Design review of a nanobody against a streptococcal DUF1934 protein

The site on this DUF1934 domain-containing protein from Streptococcus posed a mixed chemical problem. Greasy side chains lay beside charged ones, so a binder had to bury nonpolar surface without stranding a charge. All structures, and every verdict on whether binding rose, fell or held, came from computation rather than measurement.

Target: MDIHLRNEIDLDGQIEVVDQQFQVEVKEKDGNLYLIYSNDEAEKVVIKCDEEELVMTRFSTPKSIMRFISGKEAIVTIPTPLGIQHFVTDTKRYQLNRSDQSVQLQYELKGLENQQLFASYDLEISWK

Starting nanobody: QVQLVESGGGLVQAGGSLRLSCAASGFTLRLSIVWWYRQAPGKEREWVAAIDSARGRTWYADSVKGRFTISRDNAKNTVYLQMNSLKPEDTAVYYCNVNDFRNLPGPRNYWGQGTQVTVSA

Predicted starting complex, target first:
């Protein structure tokens, strides 16, 4: 079974596409769907999702964690030389389709304090 | 494959200028925050300047404000550090560091190999 991740990244009207495919293990527990794969650097990635939110964890050093909450903001902490910076994922659209085996995410990445847009993202995840 | 290559270092007299480059391959710097650090012999690595390549915002350490300018050239996928009014205290190996926000989840961080800057009295 393969997972396909296609992310369209919009920066001021200029589109960049990141398109990736990996072998995936799919598990379900207590209403949560788990998608488990190794990325192109052999790091484990776990996606945990339900109808309301998706959490994506890359087991790197340090771990990278992003959370997407339907119609809401979620905080992302990024270590920088100026200290830890806080960004938010502002999830504009989130849809888990269990029968089609897909997730659609439309989100913005913004600075927490200044609400300044970094970029807009249209992420489609599918597995089959 | 992701690579960062610094260049433009060298020997310069006090009061002189140098321009450092940090060129990226395997990804675009457009969706990155880029940092310049420096490390003098026997000292800890310290932050110098930063640019949000997406929005063009810049930040500087107090020790270099008014003398150093960070900039970007998206067509060349390169970030520059223009160093003016150089002092012997600016002598160090200069490194670029990139947070690449194309990656999921969260940014991936990369370091260059460094370029030597030596400022003689």
């Amino acid at each position: 079974m393969d997972i396909h991740l296609r992310n369209e990244i919009d920066l001021d009207g200029q589109i960049e596409v990141v398109d990736q495919q990996f072998q995936v293990e799919v598990k379900e527990k207590d209403g949560n769907l788990y998608l488990i794969y190794s990325n192109d650097e052999a790091e484990k990635v776990v996606i945990k999702c339900d109808e309301e939110e998706l959490v994506m964890t890359r087991f790197s050093t340090p771990k990278s964690i992003m959370r997407f909450i339907s119609g809401k903001e979620a905080i992302v902490t990024i270590p920088t030389p100026l200290g830890i910076q806080h960004f938010v994922t502002d999830t504009k659209r989130y849809q888990l389709n269990r029968s089609d085996q897909s997730v659609q995410l439309q989100y913005e990445l913004k600075g927490l304090e200044n609400q300044q847009l970094f970029a807009s993202y249209d992420l489609e995840i599918s597995w089959k | 494959q992701v690579q960062l290559v610094e260049s433009g270092g060298g020997l310069v007299q006090a009061g002189g200028s140098l321009r450092l480059s940090c060129a990226a391959s395997g990804f675009t710097l457009r969706l990155s925050i880029v940092w310049w650090y420096r490390q003098a012999p026997g000292k800890e690595r310290e932050w110098v300047a930063a640019i949000d390549s997406a929005r063009g915002r810049t930040w500087y350490a107090d020790s270099v404000k008014g003398r150093f300018t960070i900039s970007r050239d998206n067509a060349k996928n390169t970030v520059y550090l223009q160093m003016n009014s150089l002092k012997p205290e600016d002598t160090a190996v200069y490194y670029c560091n990139v947070n690449d926000f194309r990656n999921l989840p969260g940014p991936r961080n990369y370091w260059g190999q460094g370029t030597q800057v030596t400022v003689s009295a």

Numbering runs sequentially along each chain, not by an antibody scheme. Every swap was made in the nanobody, on the baseline, meaning the best design so far.

Mutant 1. Leu31 to Ile (CDR1) and Ala54 to Pro (CDR2) replaced residues lying against target Leu11, and against Ile9 and Phe118 respectively. When both were introduced, predicted binding improved, and they were kept. The old contacts survived, and Ile31 also reached target Glu16. Branching and a proline ring may have steadied the loops while keeping this patch nonpolar.

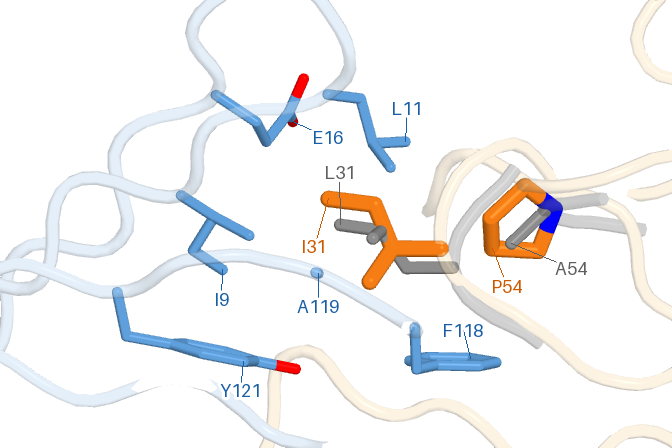
Leu31 to Ile and Ala54 to Pro near target Ile9, Leu11 and Phe118, with old side chains gray, new ones orange and target residues blue. Dashes in these pictures mark polar contacts in a single prediction; a bond that most other predictions lack is treated as absent in the text.

Mutant 2. Asp52 to Asn, Arg57 to Ser and Leu104 to Pro (CDR3) altered contacts with target Phe118, Gln116 and the Met56/Leu123 pair, respectively. In this variant, predicted recognition was better, and it became the baseline. Asn52 stayed on Phe118, Ser57 largely released Gln116, and Pro104 lay against Met56 and Met66. Removing charge beside an aromatic ring or stiffening CDR3 could have helped; neither was tested alone.

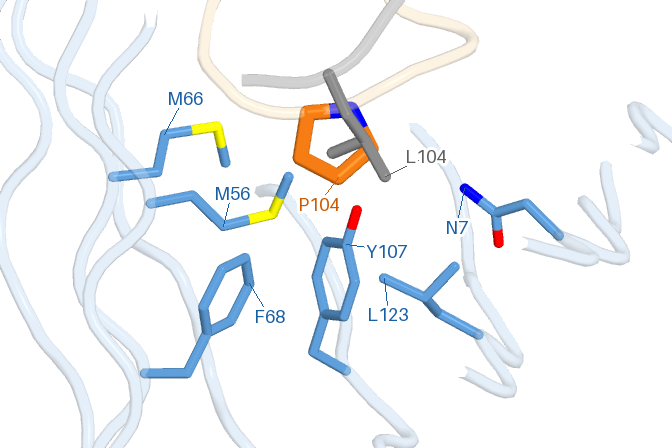
Leu104 to Pro near target Met56, Met66 and Leu123.

Mutant 3. Arg55 to Gly came with Ser57 to Arg. Arg55 had formed a salt bridge with target Asp12, hydrogen-bonded to the Leu117 backbone and touched Gln116, which Ser57 only grazed. The predicted consequence for complex formation was a loss. Gly55 made neither bond, and Arg57 merely brushed target Asn114, suggesting that a nearby charge could not substitute.

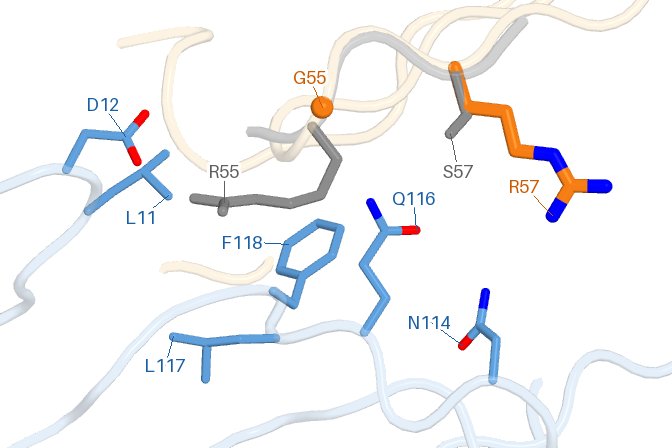
Arg55 to Gly and Ser57 to Arg near target Asp12, Gln116 and Leu117.

Mutant 4. Ile31 to Asn, Arg55 to Ser and Pro105 to Glu changed the contacts with target Ile9 and Glu16, the Asp12 bridge, and a broad seat spanning Met56 to Arg58 and Ser64 to Met66. Relative to the baseline, the modelled interaction was much weaker. Asn31 hydrogen-bonded to target Tyr121, but the bridge vanished and Glu105 covered less of the seat. Burying carboxylate in place of proline was probably one cost.

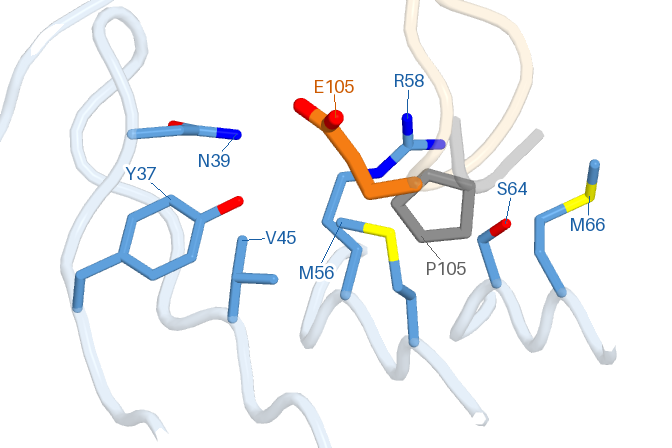
Pro105 to Glu near target Val45, Met56, Arg58 and Met66.

Mutant 5. Thr28 to Phe and Arg108 to Ser replaced a residue resting on target Glu16 and one bridging to Asp40 and Glu41. With these introduced, predicted binding weakened sharply. Phe28 scarcely met Glu16, and Ser108 lost both bridges. Arginine's attraction to the acidic loop may have outweighed its repulsion from target Arg58.

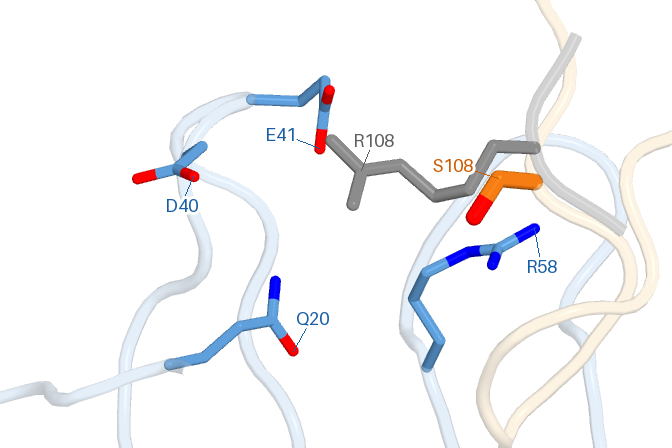
Arg108 to Ser near target Asp40, Glu41 and Arg58.

Mutant 6. Asn99 to Gln changed a residue with no steady contact, and Pro104 to Gly changed the one on target Met56 and Met66. In this variant, computed recognition was far poorer. Gln99 hydrogen-bonded to target Gln85, but Gly104 only skimmed its surroundings, and nanobody Trp35, Trp47 and Trp59 lost contacts with the target's Pro81/Leu82 loop. Glycine plausibly left a void and loosened CDR3.

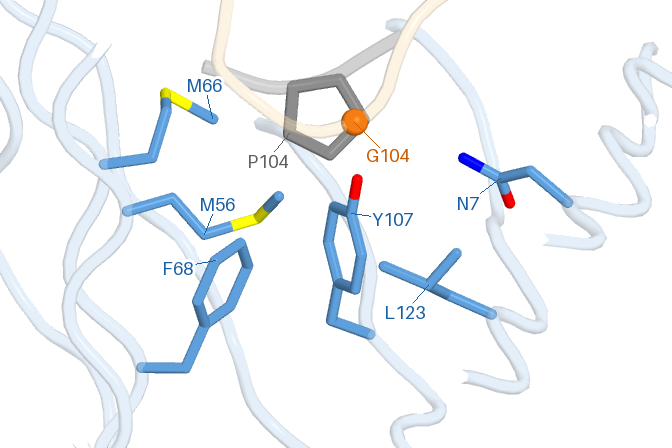
Pro104 to Gly near target Met56, Met66 and Phe68.

Mutant 7. Ile31 to Phe, Pro54 to Ile and Arg108 to Asn altered residues on target Ile9/Glu16, Leu11/Phe118 and Asp40/Glu41, respectively. The expected effect on complex formation was a large loss. Phe31 added target Leu11 and Ala119, and Ile54 kept proline's partners, but Asn108 made no salt bridges. Extra nonpolar contact apparently did not compensate.

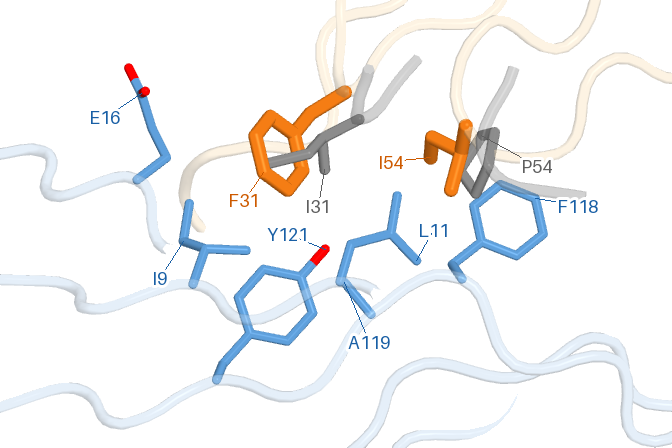
Ile31 to Phe and Pro54 to Ile near target Ile9, Leu11 and Phe118.

Mutant 8. Thr28 to Arg and Arg30 to Asn changed two partners of target Glu16, the second a salt bridge, while Pro54 to Trp changed the residue on Leu11 and Phe118. Against the baseline, the predicted interaction was far weaker. Arg28 hardly reached Glu16, Asn30 offered only a hydrogen bond, and Trp54 extended to target Asp12. Misplaced charge and excess bulk were both plausible causes.

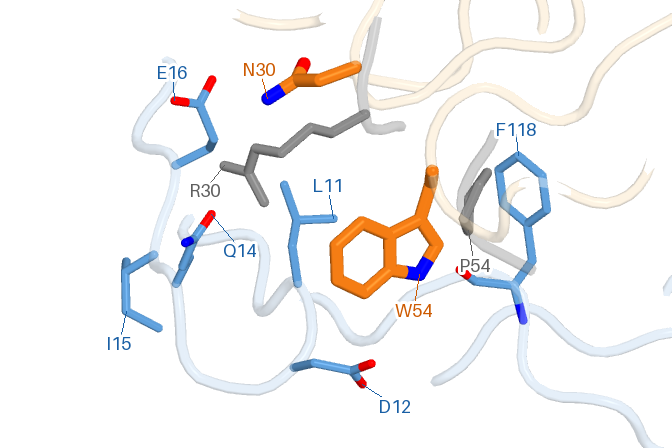
Arg30 to Asn and Pro54 to Trp near target Leu11, Asp12 and Glu16.

Mutant 9. Arg30 to His, Arg55 to Leu and Asn103 to Val replaced the bridges to target Glu16 and Asp12 and a contact with Val18. When they were introduced, modelled binding weakened. The new residues lay against target Leu11, Gln116 and Val18/Gln20, respectively, but such packing seemingly could not repay two lost ion pairs.

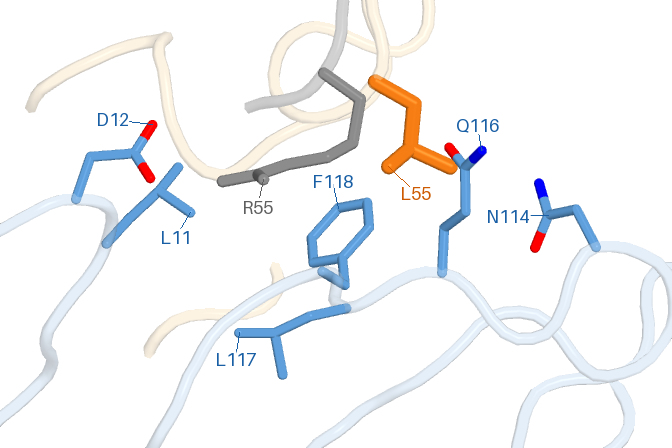
Arg55 to Leu near target Asp12, Gln116 and Leu117.

Mutant 10. Phe101 to Thr and Pro104 to Ser replaced the ring nestled among target Ile78, Phe87, Leu109 and Phe118 and the one on Met56 and Met66. In this variant, predicted recognition was much poorer. The pose shifted, Thr101 retained only its backbone bond to target Tyr121, and Ser104 made glancing contacts. Small polar side chains probably left the hydrophobic centre unfilled.

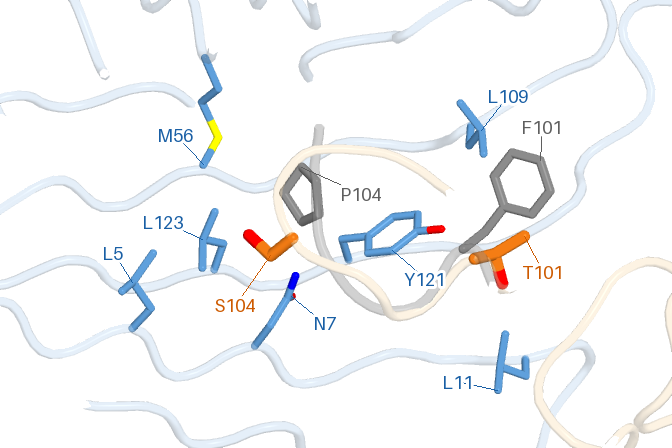
Phe101 to Thr and Pro104 to Ser near target Met56, Leu109 and Tyr121.

Mutant 11. Asn52 to Leu came with Arg102 to Asp. Asn52 had touched target Phe118, while Arg102 lay across Ile9 and Val18, bridged to Glu16 and bonded to Asn7 through its backbone. The computed consequence was a large loss in complex formation. Leu52 kept Phe118, but Asp102 gave up nearly everything, likely being too short and repelled by Glu16.

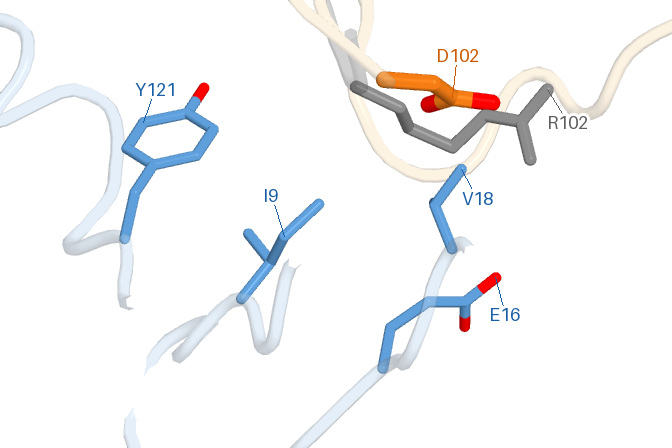
Arg102 to Asp near target Ile9, Glu16 and Val18.

Mutant 12. Arg55 to Asn, Trp59 to Arg and Pro104 to Tyr altered contacts with target Asp12, Leu82 and the two methionines, respectively. Relative to the baseline, the expected interaction was much weaker. Asn55 and Arg59 made only faint contact, while Tyr104 turned to target Leu5, Asn7, Val18 and Gln20, perhaps too large for proline's place.

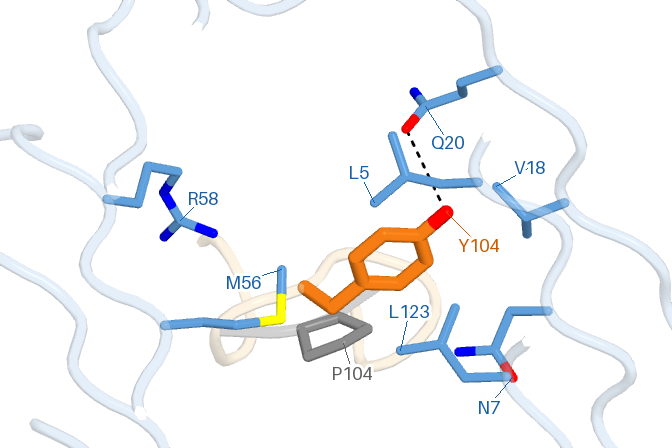
Pro104 to Tyr near target Leu5, Val18, Gln20 and Met56.

Mutant 13. Pro104 to Leu restored the original residue at the methionine contact, and Gly106 to Leu enlarged one that grazed target Arg58, Ser64 and Met66. With both introduced, predicted binding fell steeply. Leu104 returned to target Met56 and Leu123, and Leu106 met Ser64 and Ile65, but nanobody Arg102 lost its bond to target Asn7. The turn may have depended on the backbone geometry of proline and glycine.

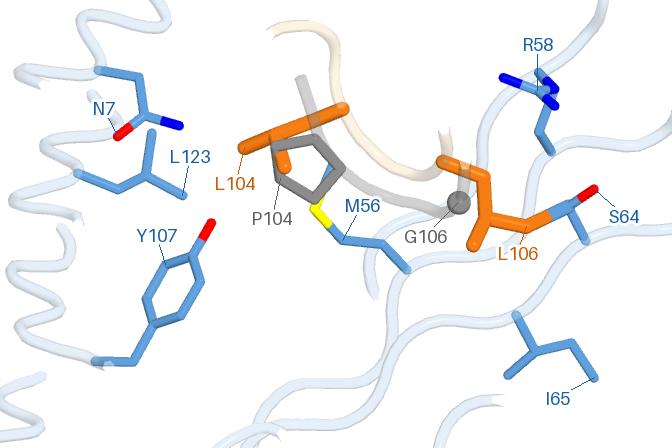
Pro104 to Leu and Gly106 to Leu near target Met56, Ser64 and Leu123.

Mutant 14. Trp59 to Val and Pro104 to Ile replaced the residues on target Leu82 and Met56/Met66. In this variant, modelled recognition was poorer. Val59 had no steady partner, and Ile104 moved to target Leu5, Asn7 and Val18. Hydrophobicity alone did not appear to reproduce proline's fit.

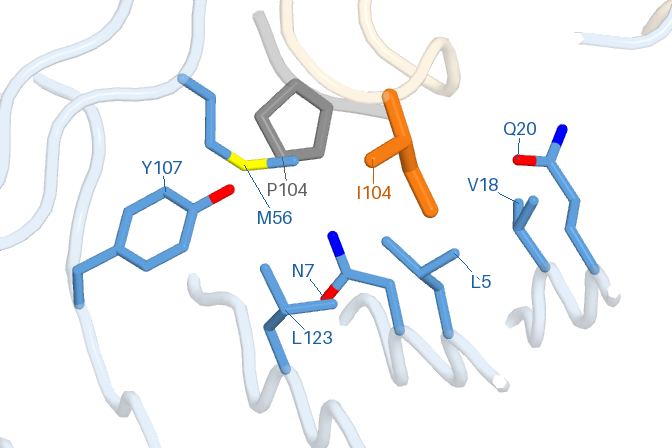
Pro104 to Ile near target Leu5, Val18 and Met56.

Mutant 15. Ser53 to Val and Asn99 to Gln changed two residues without steady target contacts. The predicted consequence for complex formation was a gain, and both were carried forward. Val53 still had no steady partner, Gln99 just brushed target Ile78 and Thr80, and nanobody Trp59 left target Leu82. The contacts did not explain the gain, though it suggested that Gly104 was the liability in mutant 6.

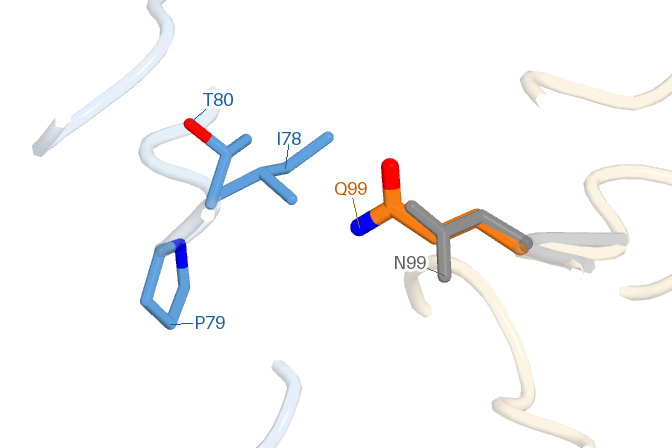
Asn99 to Gln near target Ile78, Pro79 and Thr80.

Mutant 16. Phe101 to Tyr, Arg102 to Leu and Gly106 to Lys changed the ring in the target's Ile78/Phe87 pocket, the residue across Ile9 and Val18, and the glycine near Arg58. Compared with the baseline, the predicted interaction was far weaker. No reliable pose emerged, so new contacts could not be read. A buried hydroxyl or a lysine near Arg58 might have contributed.

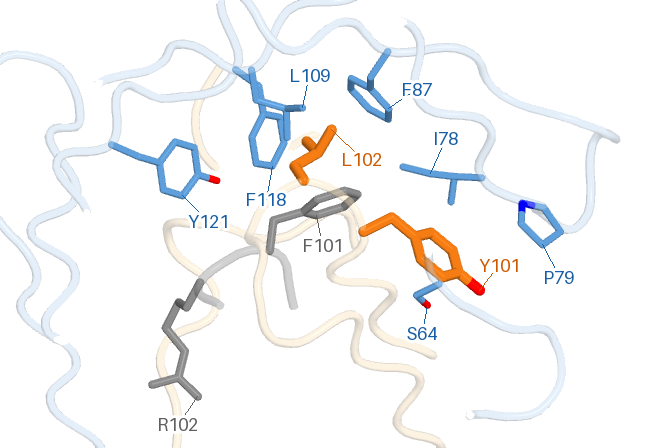
Phe101 to Tyr and Arg102 to Leu, overlaid on the baseline pose, with target Ile78, Phe87, Leu109 and Phe118.

Mutant 17. Arg55 to Lys and Pro105 to Leu altered the partner of target Asp12 and Leu117 and the proline seated between Met56 and Met66. When they were introduced, computed binding weakened greatly. Despite its charge, Lys55 kept only target Gln116. Leu105, like glutamate earlier, reached target Val45 and left Ile65 and Met66. Shape seemed to matter at both positions.

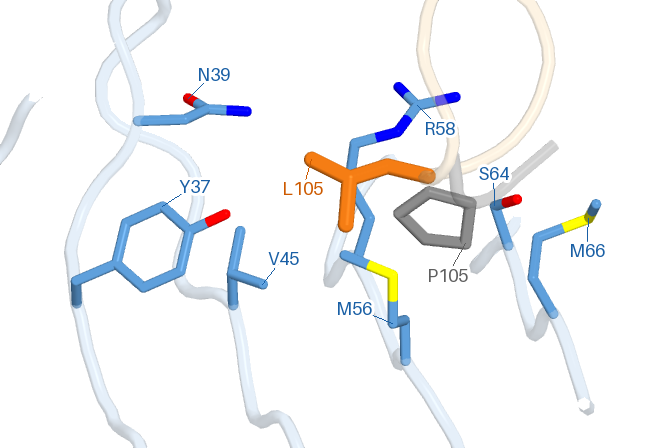
Pro105 to Leu near target Val45, Met56, Arg58 and Met66.

The best design was mutant 15, carrying Ile31, Asn52, Val53, Pro54, Ser57, Gln99 and Pro104. It was predicted to bind far better than the start, with a confidently modelled interface.

Final nanobody: QVQLVESGGGLVQAGGSLRLSCAASGFTLRISIVWWYRQAPGKEREWVAAINVPRGSTWYADSVKGRFTISRDNAKNTVYLQMNSLKPEDTAVYYCNVQDFRNPPGPRNYWGQGTQVTVSA

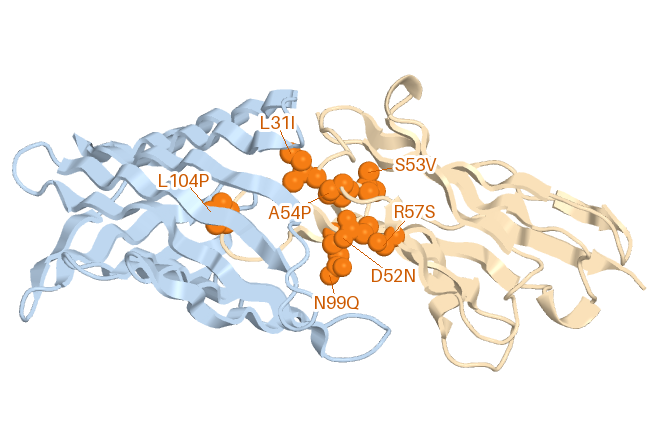
The final complex, with the target pale blue, the nanobody pale orange and side chains differing from the start as orange spheres.

Because swaps came in groups, single-position advice remains inference. The predictions favored a nonpolar centre: nanobody Phe101 among target Ile78, Phe87, Leu109 and Phe118, Pro104 and Pro105 against the methionines, and glycine at 106. Compact Ile31 and Pro54 suited the target's Ile9/Leu11/Phe118 patch, while the unvaried Trp35, Tyr37 and Trp47 covered its Pro81/Leu82 loop. Around that centre, they favored arginines at 30, 55 and 108, facing target Glu16, Asp12 and Asp40, and at 102 across Ile9 and Val18. They disfavored shortening or relocating those arginines, even substituting lysine at 55, putting polar groups in the centre, and trading the CDR3 prolines for either bulk or flexibility.